Designing a minibinder against a DUF5615 domain-containing protein

A phenylalanine, flanked along its strand by valine, lysine and isoleucine, marks the binding site on this DUF5615 domain-containing protein.

Target sequence: MKVKFLVDECTGKRLSNLLNVAGYDTIFVGDWKPSAPDDEVLDKANIEGRVLITDDKDFGELVFRLEKPSSGVILIRTSTTNSAIRMHLLETLLKSTNVYKKFIVLKDKVFKIRDA

Starting binder: QKISVRALLKNNEKVIIFSPAEGFVLEILGHDDDYVYVLQRRGGKERRIRMRKEDFQRILDRIENEQ

Co-folded model of the target and the binder:
């Protein structure tokens, strides 16, 4: 059973589309609730058992400092916003580790992984 | 910006270093006072390596400087 995702509005719809084409059940925040506050985005991901994909580092505060429940977060910190490159890196990550209940920072050549 | 080995170990964080072109992956398995224990995967082969924390820090610094 493939991982389910929620893609944050700032991260962009194109990545969400690539994930859906690849067979990952993916919702784009911009289609669900434009301008949704971060806490609502995290709540939706958690309630639906989706791993959140975002460029917004503020989710680290929600997960670790405020200790909000999480099904998993992937924070993208790549040098490029090219969706095909990001998709390739995401697929490499998925082959390397379980992404549920983790806070993962995805960089160009490094994944940082922390339990959440 | 730069990944600190000390901070990773303090936060119980793991790091995976990869080279998409080479199929090369390094993963931290554990640590003690002076050493990190690293799993290296290359071409379907696995190798366990013990290295000093300072040496692993140099690897991370080099990788991040190449971005």
């Amino acid at each position: 059973m493939k991982v389910k995702f929620l893609v944050d509005e700032c991260t962009g719809k194109r990545l969400s589309n690539l994930l859906n084409v690849a067979g990952y059940d993916t919702i784009f925040v911009g289609d669900w609730k434009p301008s949704a506050p971060d806490d609502e985005v995290l709540d939706k991901a958690n309630i639906e058992g989706r791993v959140l994909i975002t460029d917004d580092k503020d989710f680290g505060e929600l997960v670790f400092r405020l200790e909000k429940p999480s099904s998993g977060v992937i924070l993208i910190r790549t040098s490029t916003t090219n969706s095909a490159i990001r998709m390739h890196l995401l697929e490499t990550l998925l082959k390397s580790t379980n992404v549920y209940k983790k806070f993962i920072v995805l960089k160009d050549k490094v994944f940082k992984i922390r339990d959440a | 910006q730069k990944i600190s080995v000390r901070a990773l170990l303090k936060n119980n964080e793991k790091v995976i270093i990869f080279s998409p072109a080479e199929g090369f992956v390094l993963e931290i398995l554990g640590h003690d006072d002076d050493y990190v224990y690293v799993l290296q995967r290359r071409g379907g082969k696995e190798r366990r390596i013990r290295m000093r924390k300072e040496d692993f820090q140099r690897i991370l610094d080099r990788i991040e400087n190449e971005q």

The binder has 67 residues, so every higher number belongs to the target. Its first strand pairs with the target backbone: Lys14 with Ile113, Ile16 with Phe111, and Phe18 with Lys109. All structures and binding changes are computed predictions, unconfirmed by measurement. Each design modifies the incumbent, the best binder so far.

1. The first design puts arginine in place of Lys14, histidine in place of Phe18 and threonine in place of Val25. Phe18 packs against Leu89, Thr92 and Asp108 through Phe111; Val25 has no steady contact. Carrying these mutations, the binder forms a far stronger predicted interaction and becomes the incumbent. Arg14 hydrogen-bonds to Thr97, His18 to the backbone of Lys107 and Asp108, and the unchanged Arg41 to that of Ser96. These bonds may secure the paired strand at both ends, though no single mutation can be credited.

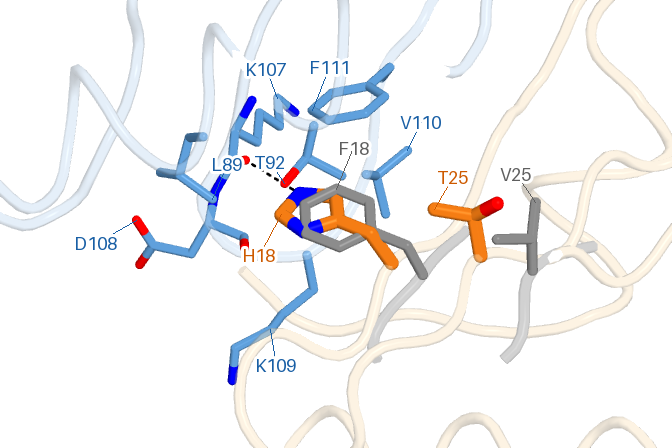
Histidine replaces Phe18 and threonine replaces Val25, shown with Thr92 and Asp108 (old side chains gray, new orange, target residues blue). In every panel, a dashed line is a polar contact in that particular model; the description keeps to bonds found in a majority of the models.

2. Phenylalanine stands in place of Ile16, isoleucine in place of His18 and serine in place of the noncontacting Glu27. Ile16 rests against Phe111 and Ile113, while His18 bonds to the target loop. Relative to the incumbent, the mutations are predicted to disfavor complex formation. The binder shifts, losing hydrogen bonds to Ser96, Thr97, Lys107 and Asp108. Isoleucine's inability to replace histidine's polar contacts probably contributes.

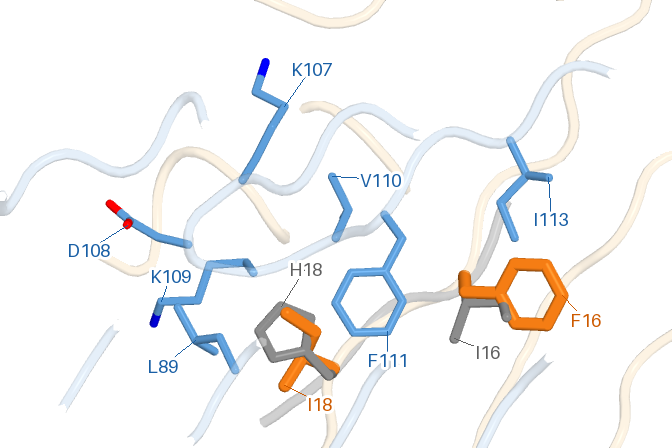
Isoleucine replaces His18 and phenylalanine replaces Ile16 near Lys109, Phe111 and Ile113.

3. This design has isoleucine in place of Arg14, alanine in place of Ile17 and serine in place of Gly30. Arg14 bonds to Thr97, Ile17 grazes Lys109 and Val110, and Gly30 has no partner. Under these mutations, predicted affinity falls. Strand pairing survives, but the Thr97 and Ser96 bonds disappear, suggesting that packing against Ile113 is not enough at position 14.

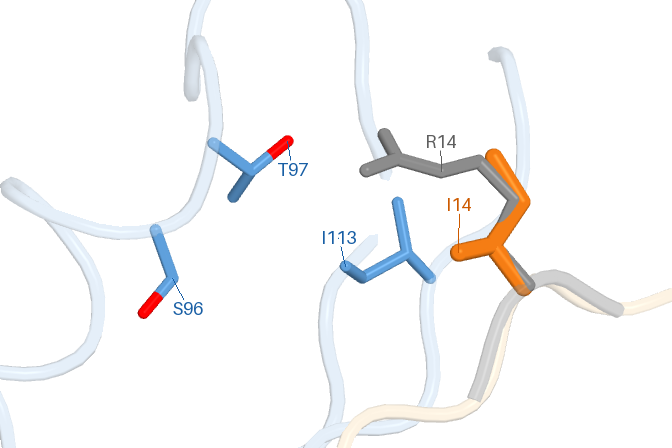
Isoleucine replaces Arg14 near Ser96, Thr97 and Ile113.

4. Leucine goes in place of Ile16, which lies against Phe111 and Ile113, and serine in place of the lightly engaged Ile17. Predicted binding is greatly reduced. No reliable bound arrangement emerges. Both mutations remove β-branched side chains, which favor extended backbones, so the pairing strand may be destabilized.

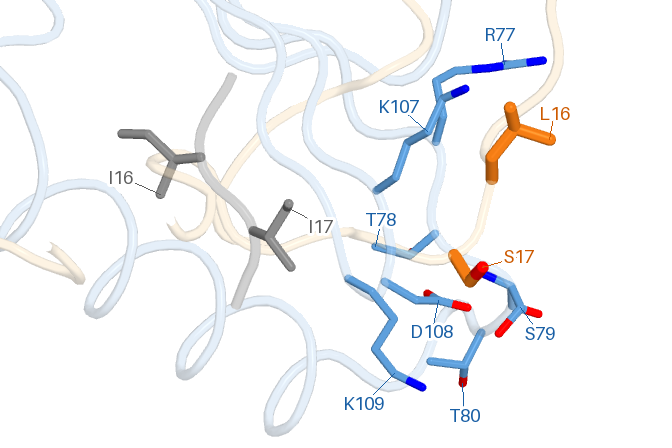
Leucine in place of Ile16 and serine in place of Ile17 are overlaid on the earlier pose, with Lys107 through Lys109.

5. Arginine appears in place of His18, glutamine in place of Glu27 and lysine in place of Glu64. His18 holds the target loop, whereas Glu64 only brushes Lys109. The complex is expected to form far less readily. Its geometry is uncertain, but added positive charge near Lys107 and Lys109 could be repulsive.

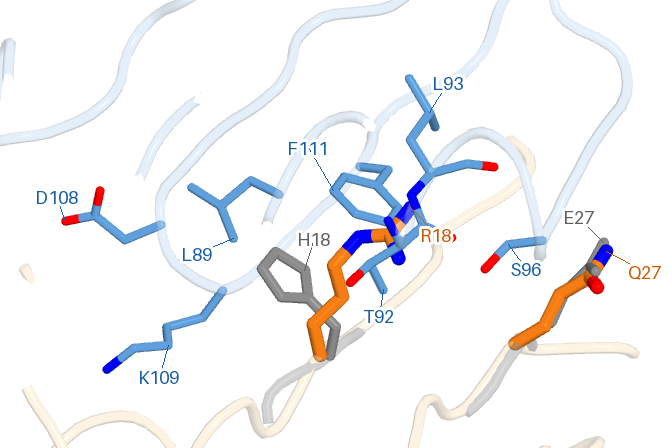
Arginine in place of His18 and glutamine in place of Glu27 are overlaid on the earlier pose, with Leu89 and Lys109.

6. The mutations are isoleucine in place of both Val15 and the loop-binding His18, and tyrosine in place of Ile63. Val15 skims Val110 and Phe111; Ile63 contacts Lys109. Carrying them, the binder forms a far weaker predicted interaction. Despite new salt bridges to Lys107 and Arg114, histidine's side-chain hydrogen bonds are gone, a plausible cost shared with design 2.

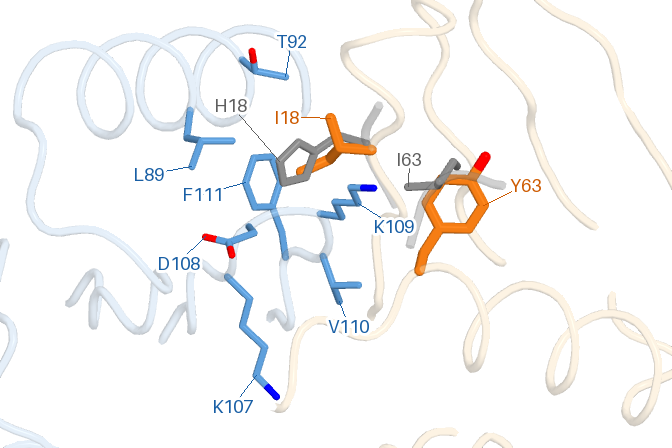
Isoleucine replaces His18 and tyrosine replaces Ile63 near Lys107 through Phe111.

7. Leucine is put in place of Arg14, the partner of Thr97, and methionine in place of His18, the partner of Lys107 and Asp108. Relative to the incumbent, the pair strongly disfavors modelled complex formation. The binder cannot be placed reliably, perhaps because neither end of its strand retains a polar anchor.

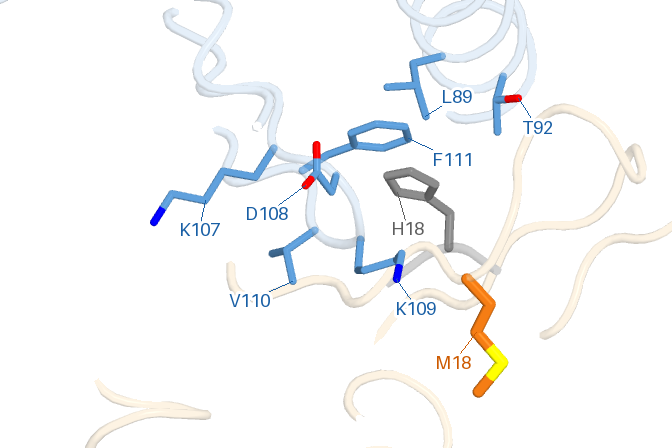
Methionine in place of His18 is overlaid on the earlier pose near Asp108 and Phe111.

8. Isoleucine goes in place of Val15, which skims Val110 and Phe111, and lysine in place of Pro20, a loop residue against Lys109. Predicted affinity moves upward, making this the incumbent. Ile15 meets Lys112, Lys20 reaches the helical His88, and Ile17 settles against Val110. The longer side chains may broaden the interface while position 15 stays β-branched.

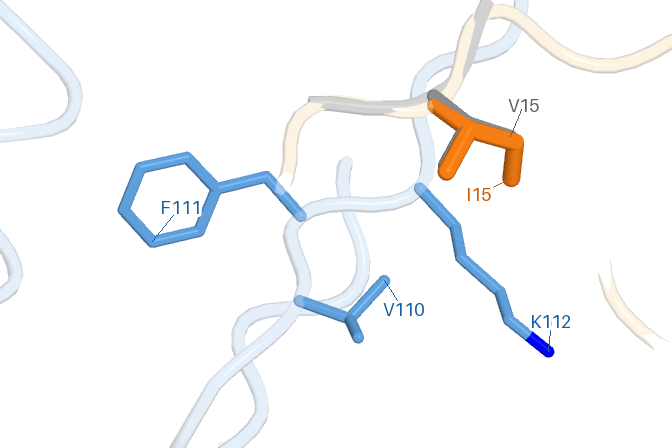
Isoleucine replaces Val15 beside Val110, Phe111 and Lys112.

9. Aspartate stands in place of both Ala7 and Glu13, and serine in place of Glu64. Only Glu13 contacts the target, at Arg114. Predicted binding improves, and all three mutations are carried forward. Asp13 still lies against Arg114, so the contacts do not explain the gain.

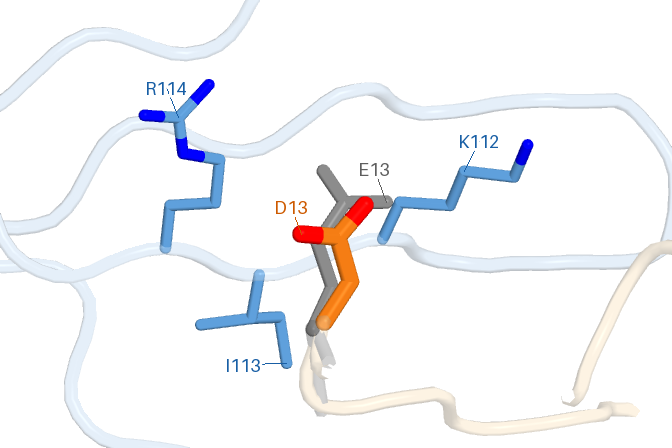
Aspartate replaces Glu13 near Lys112 and Arg114.

10. This design places leucine in place of Ala21 and serine in place of Gly30, both outside the interface. The complex is predicted to form about as readily, and the incumbent stays. Neither new residue finds a partner.

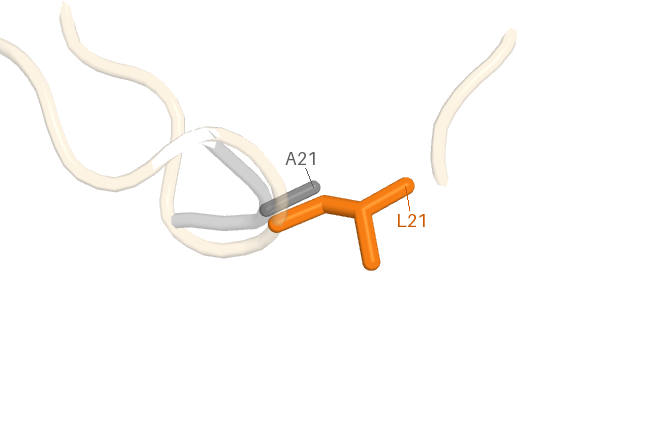
Leucine replaces Ala21, with no target residue nearby.

11. Leucine comes in place of Leu's isomer Ile3, valine in place of both Asp13 and the noncontacting Gly23, and isoleucine in place of Arg14. Ile3 touches Lys109 and Val110, Asp13 touches Arg114, and Arg14 bonds to Thr97. With these mutations, the computed interaction is far weaker. No dependable structure results; losing two neighboring polar residues is one possible cause.

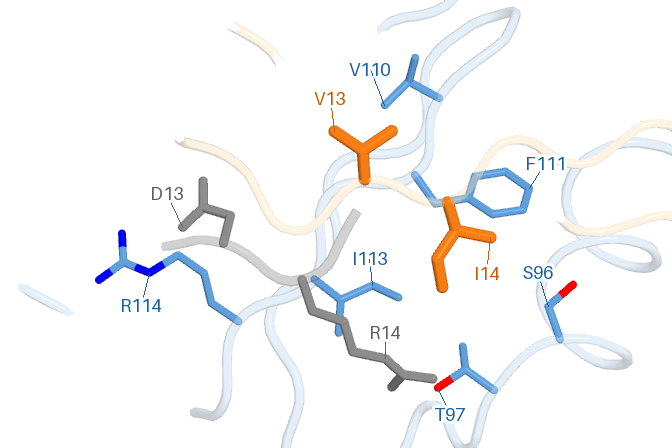
Isoleucine in place of Arg14 and valine in place of Asp13 are overlaid on the earlier pose near Thr97 and Arg114.

12. Proline goes in place of Lys2, aspartate in place of Asn12 and serine in place of Gly30, none of which steadily touches the target. Modelled complex formation seems essentially unaffected, and the incumbent stays. The replacements likewise make no lasting contact.

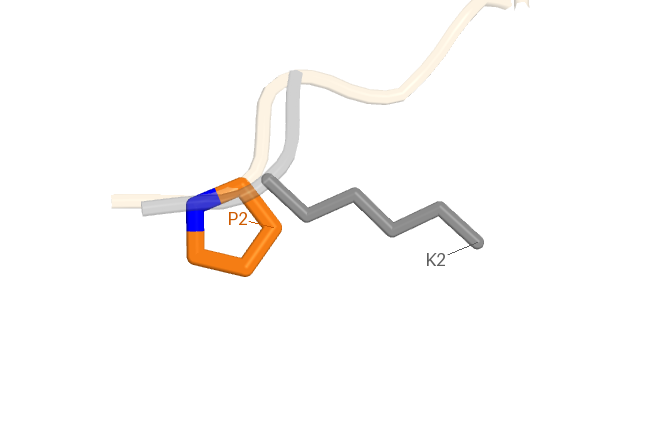
Proline replaces Lys2, with no target residue nearby.

13. The design has leucine in place of Ile3, glutamate in place of Arg6, and serine in place of both Asn11 and Gly30. Only Ile3 touches the target, at Lys109 and Val110. Predicted affinity rises, giving a new incumbent. Leu3 keeps the Val110 contact, and Asp13 gains one with Lys112. Reduced positive charge might suit this lysine-rich site, but the individual effects are unresolved.

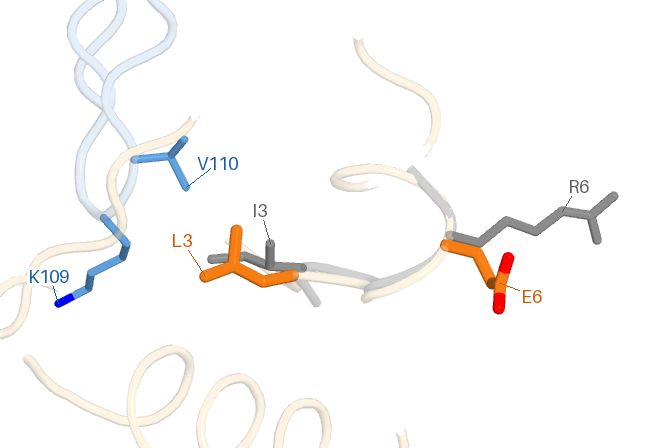
Leucine replaces Ile3 and glutamate replaces Arg6, shown with Lys109 and Val110.

14. Isoleucine stands in place of Arg14, phenylalanine in place of Ile15 and proline in place of Ile16. The original trio contacts Thr97 and Phe111 through Ile113. Predicted binding is sharply reduced, with no trustworthy docking. Proline lacks the amide hydrogen used in strand pairing and probably disrupts the link to Phe111.

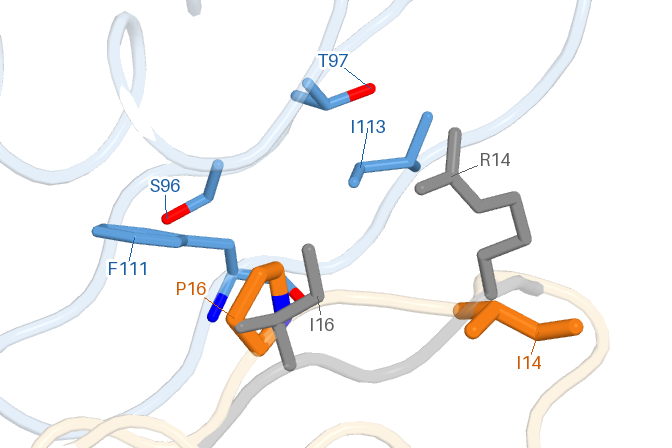
Proline in place of Ile16 and isoleucine in place of Arg14 are overlaid on the earlier pose near Phe111 and Ile113.

15. Lysine goes in place of Gln1, isoleucine in place of Thr25 and arginine in place of Gln67. Gln1 hydrogen-bonds to Asp108, Thr25 grazes Thr92 and Ser96, and Gln67 brushes Lys109. The complex is expected to form less readily. Lys1 fails to engage Asp108 despite their opposite charges, and that lost contact may account for the decline.

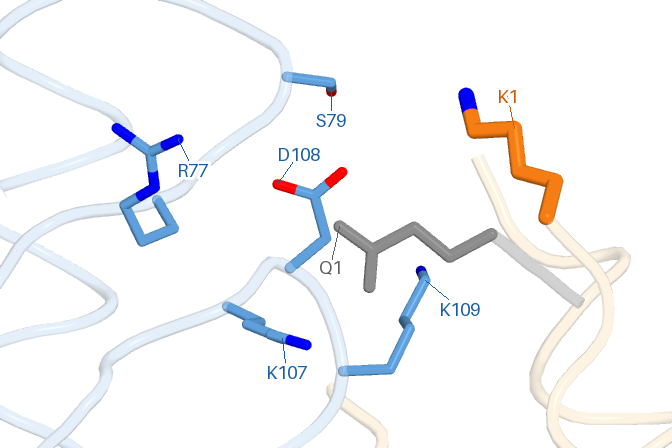
Lysine replaces Gln1 near Lys107, Asp108 and Lys109.

16. The mutations are tryptophan in place of Ile17, histidine in place of Lys20, lysine in place of Arg41 and glutamate in place of Gln67. The originals touch Val110, His88, Ser96 and, faintly, Lys109, respectively. Carrying these, the binder forms a far weaker predicted interaction. His20 only grazes His88, while Leu3 and Ile15 lose their packing. Tryptophan still meets Val110, but its bulk may displace neighbors.

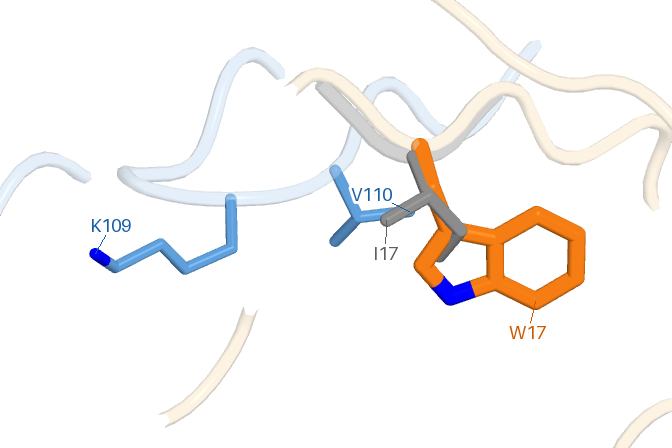
Tryptophan replaces Ile17 beside Lys109 and Val110.

17. Asparagine appears in place of Ser4, aspartate in place of Asn12, leucine in place of Ala21 and lysine in place of Arg42, all without steady target contacts. Predicted complex formation is about the same, and the incumbent stays, presumably because the replacements also remain outside the interface.

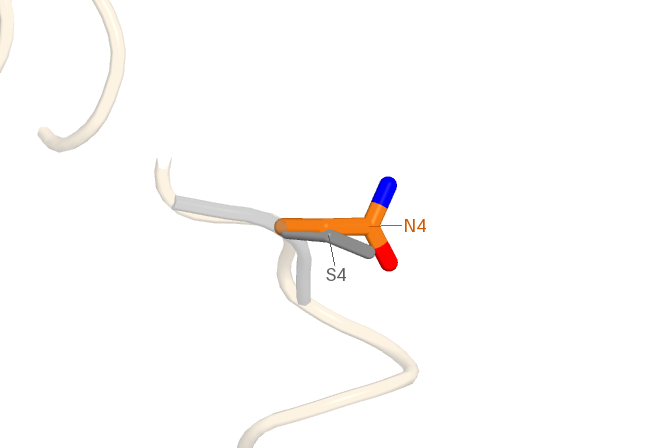
Asparagine replaces Ser4, with no target residue nearby.

18. Tryptophan goes in place of both the noncontacting Leu8 and Ile17, and methionine in place of Ile16. The two isoleucines cover Val110, Phe111 and Ile113. Predicted affinity drops steeply. Those contacts persist and Met16 adds Ser96, although Asp13 leaves Lys112. The contacts explain little; lost β-branching may again matter.

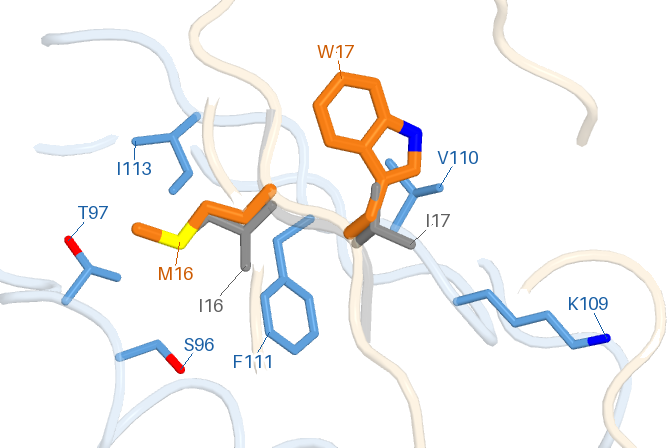
Methionine replaces Ile16 and tryptophan replaces Ile17 near Val110, Phe111 and Ile113.

The best binder is design 13, which also inherits the mutations of designs 1, 8 and 9 and is predicted to bind far better than the start.

Final sequence: QKLSVEDLLKSNDRIIIHSKAEGFTLEILSHDDDYVYVLQRRGGKERRIRMRKEDFQRILDRISNEQ

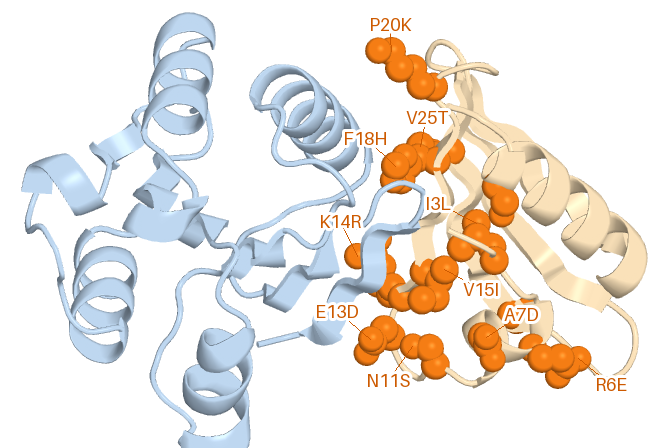
The final complex shows the target in pale blue, the binder in pale orange and mutated side chains as orange spheres.

The predictions favor a binder strand, residues 14 to 18, paired with the target's Lys109, Phe111 and Ile113. Its middle is best filled by hydrophobic, β-branched isoleucines at 15, 16 and 17. Its ends favor hydrogen-bonding side chains: Arg14 for Thr97, and His18 for the backbone of the Lys107–Asp108 loop. Around this core, Gln1 bonds to Asp108, Leu3 covers Val110, Asp13 forms a salt bridge with Arg114, Lys20 meets His88, Arg41 bonds to Ser96, and Ile63 rests against Lys109.

The predictions disfavor hydrophobic replacements for Arg14 or His18, arginine at 18, and every replacement tried for Ile16 or Ile17, although each came with other mutations. Designs that alter only noncontacting positions leave predicted binding about the same.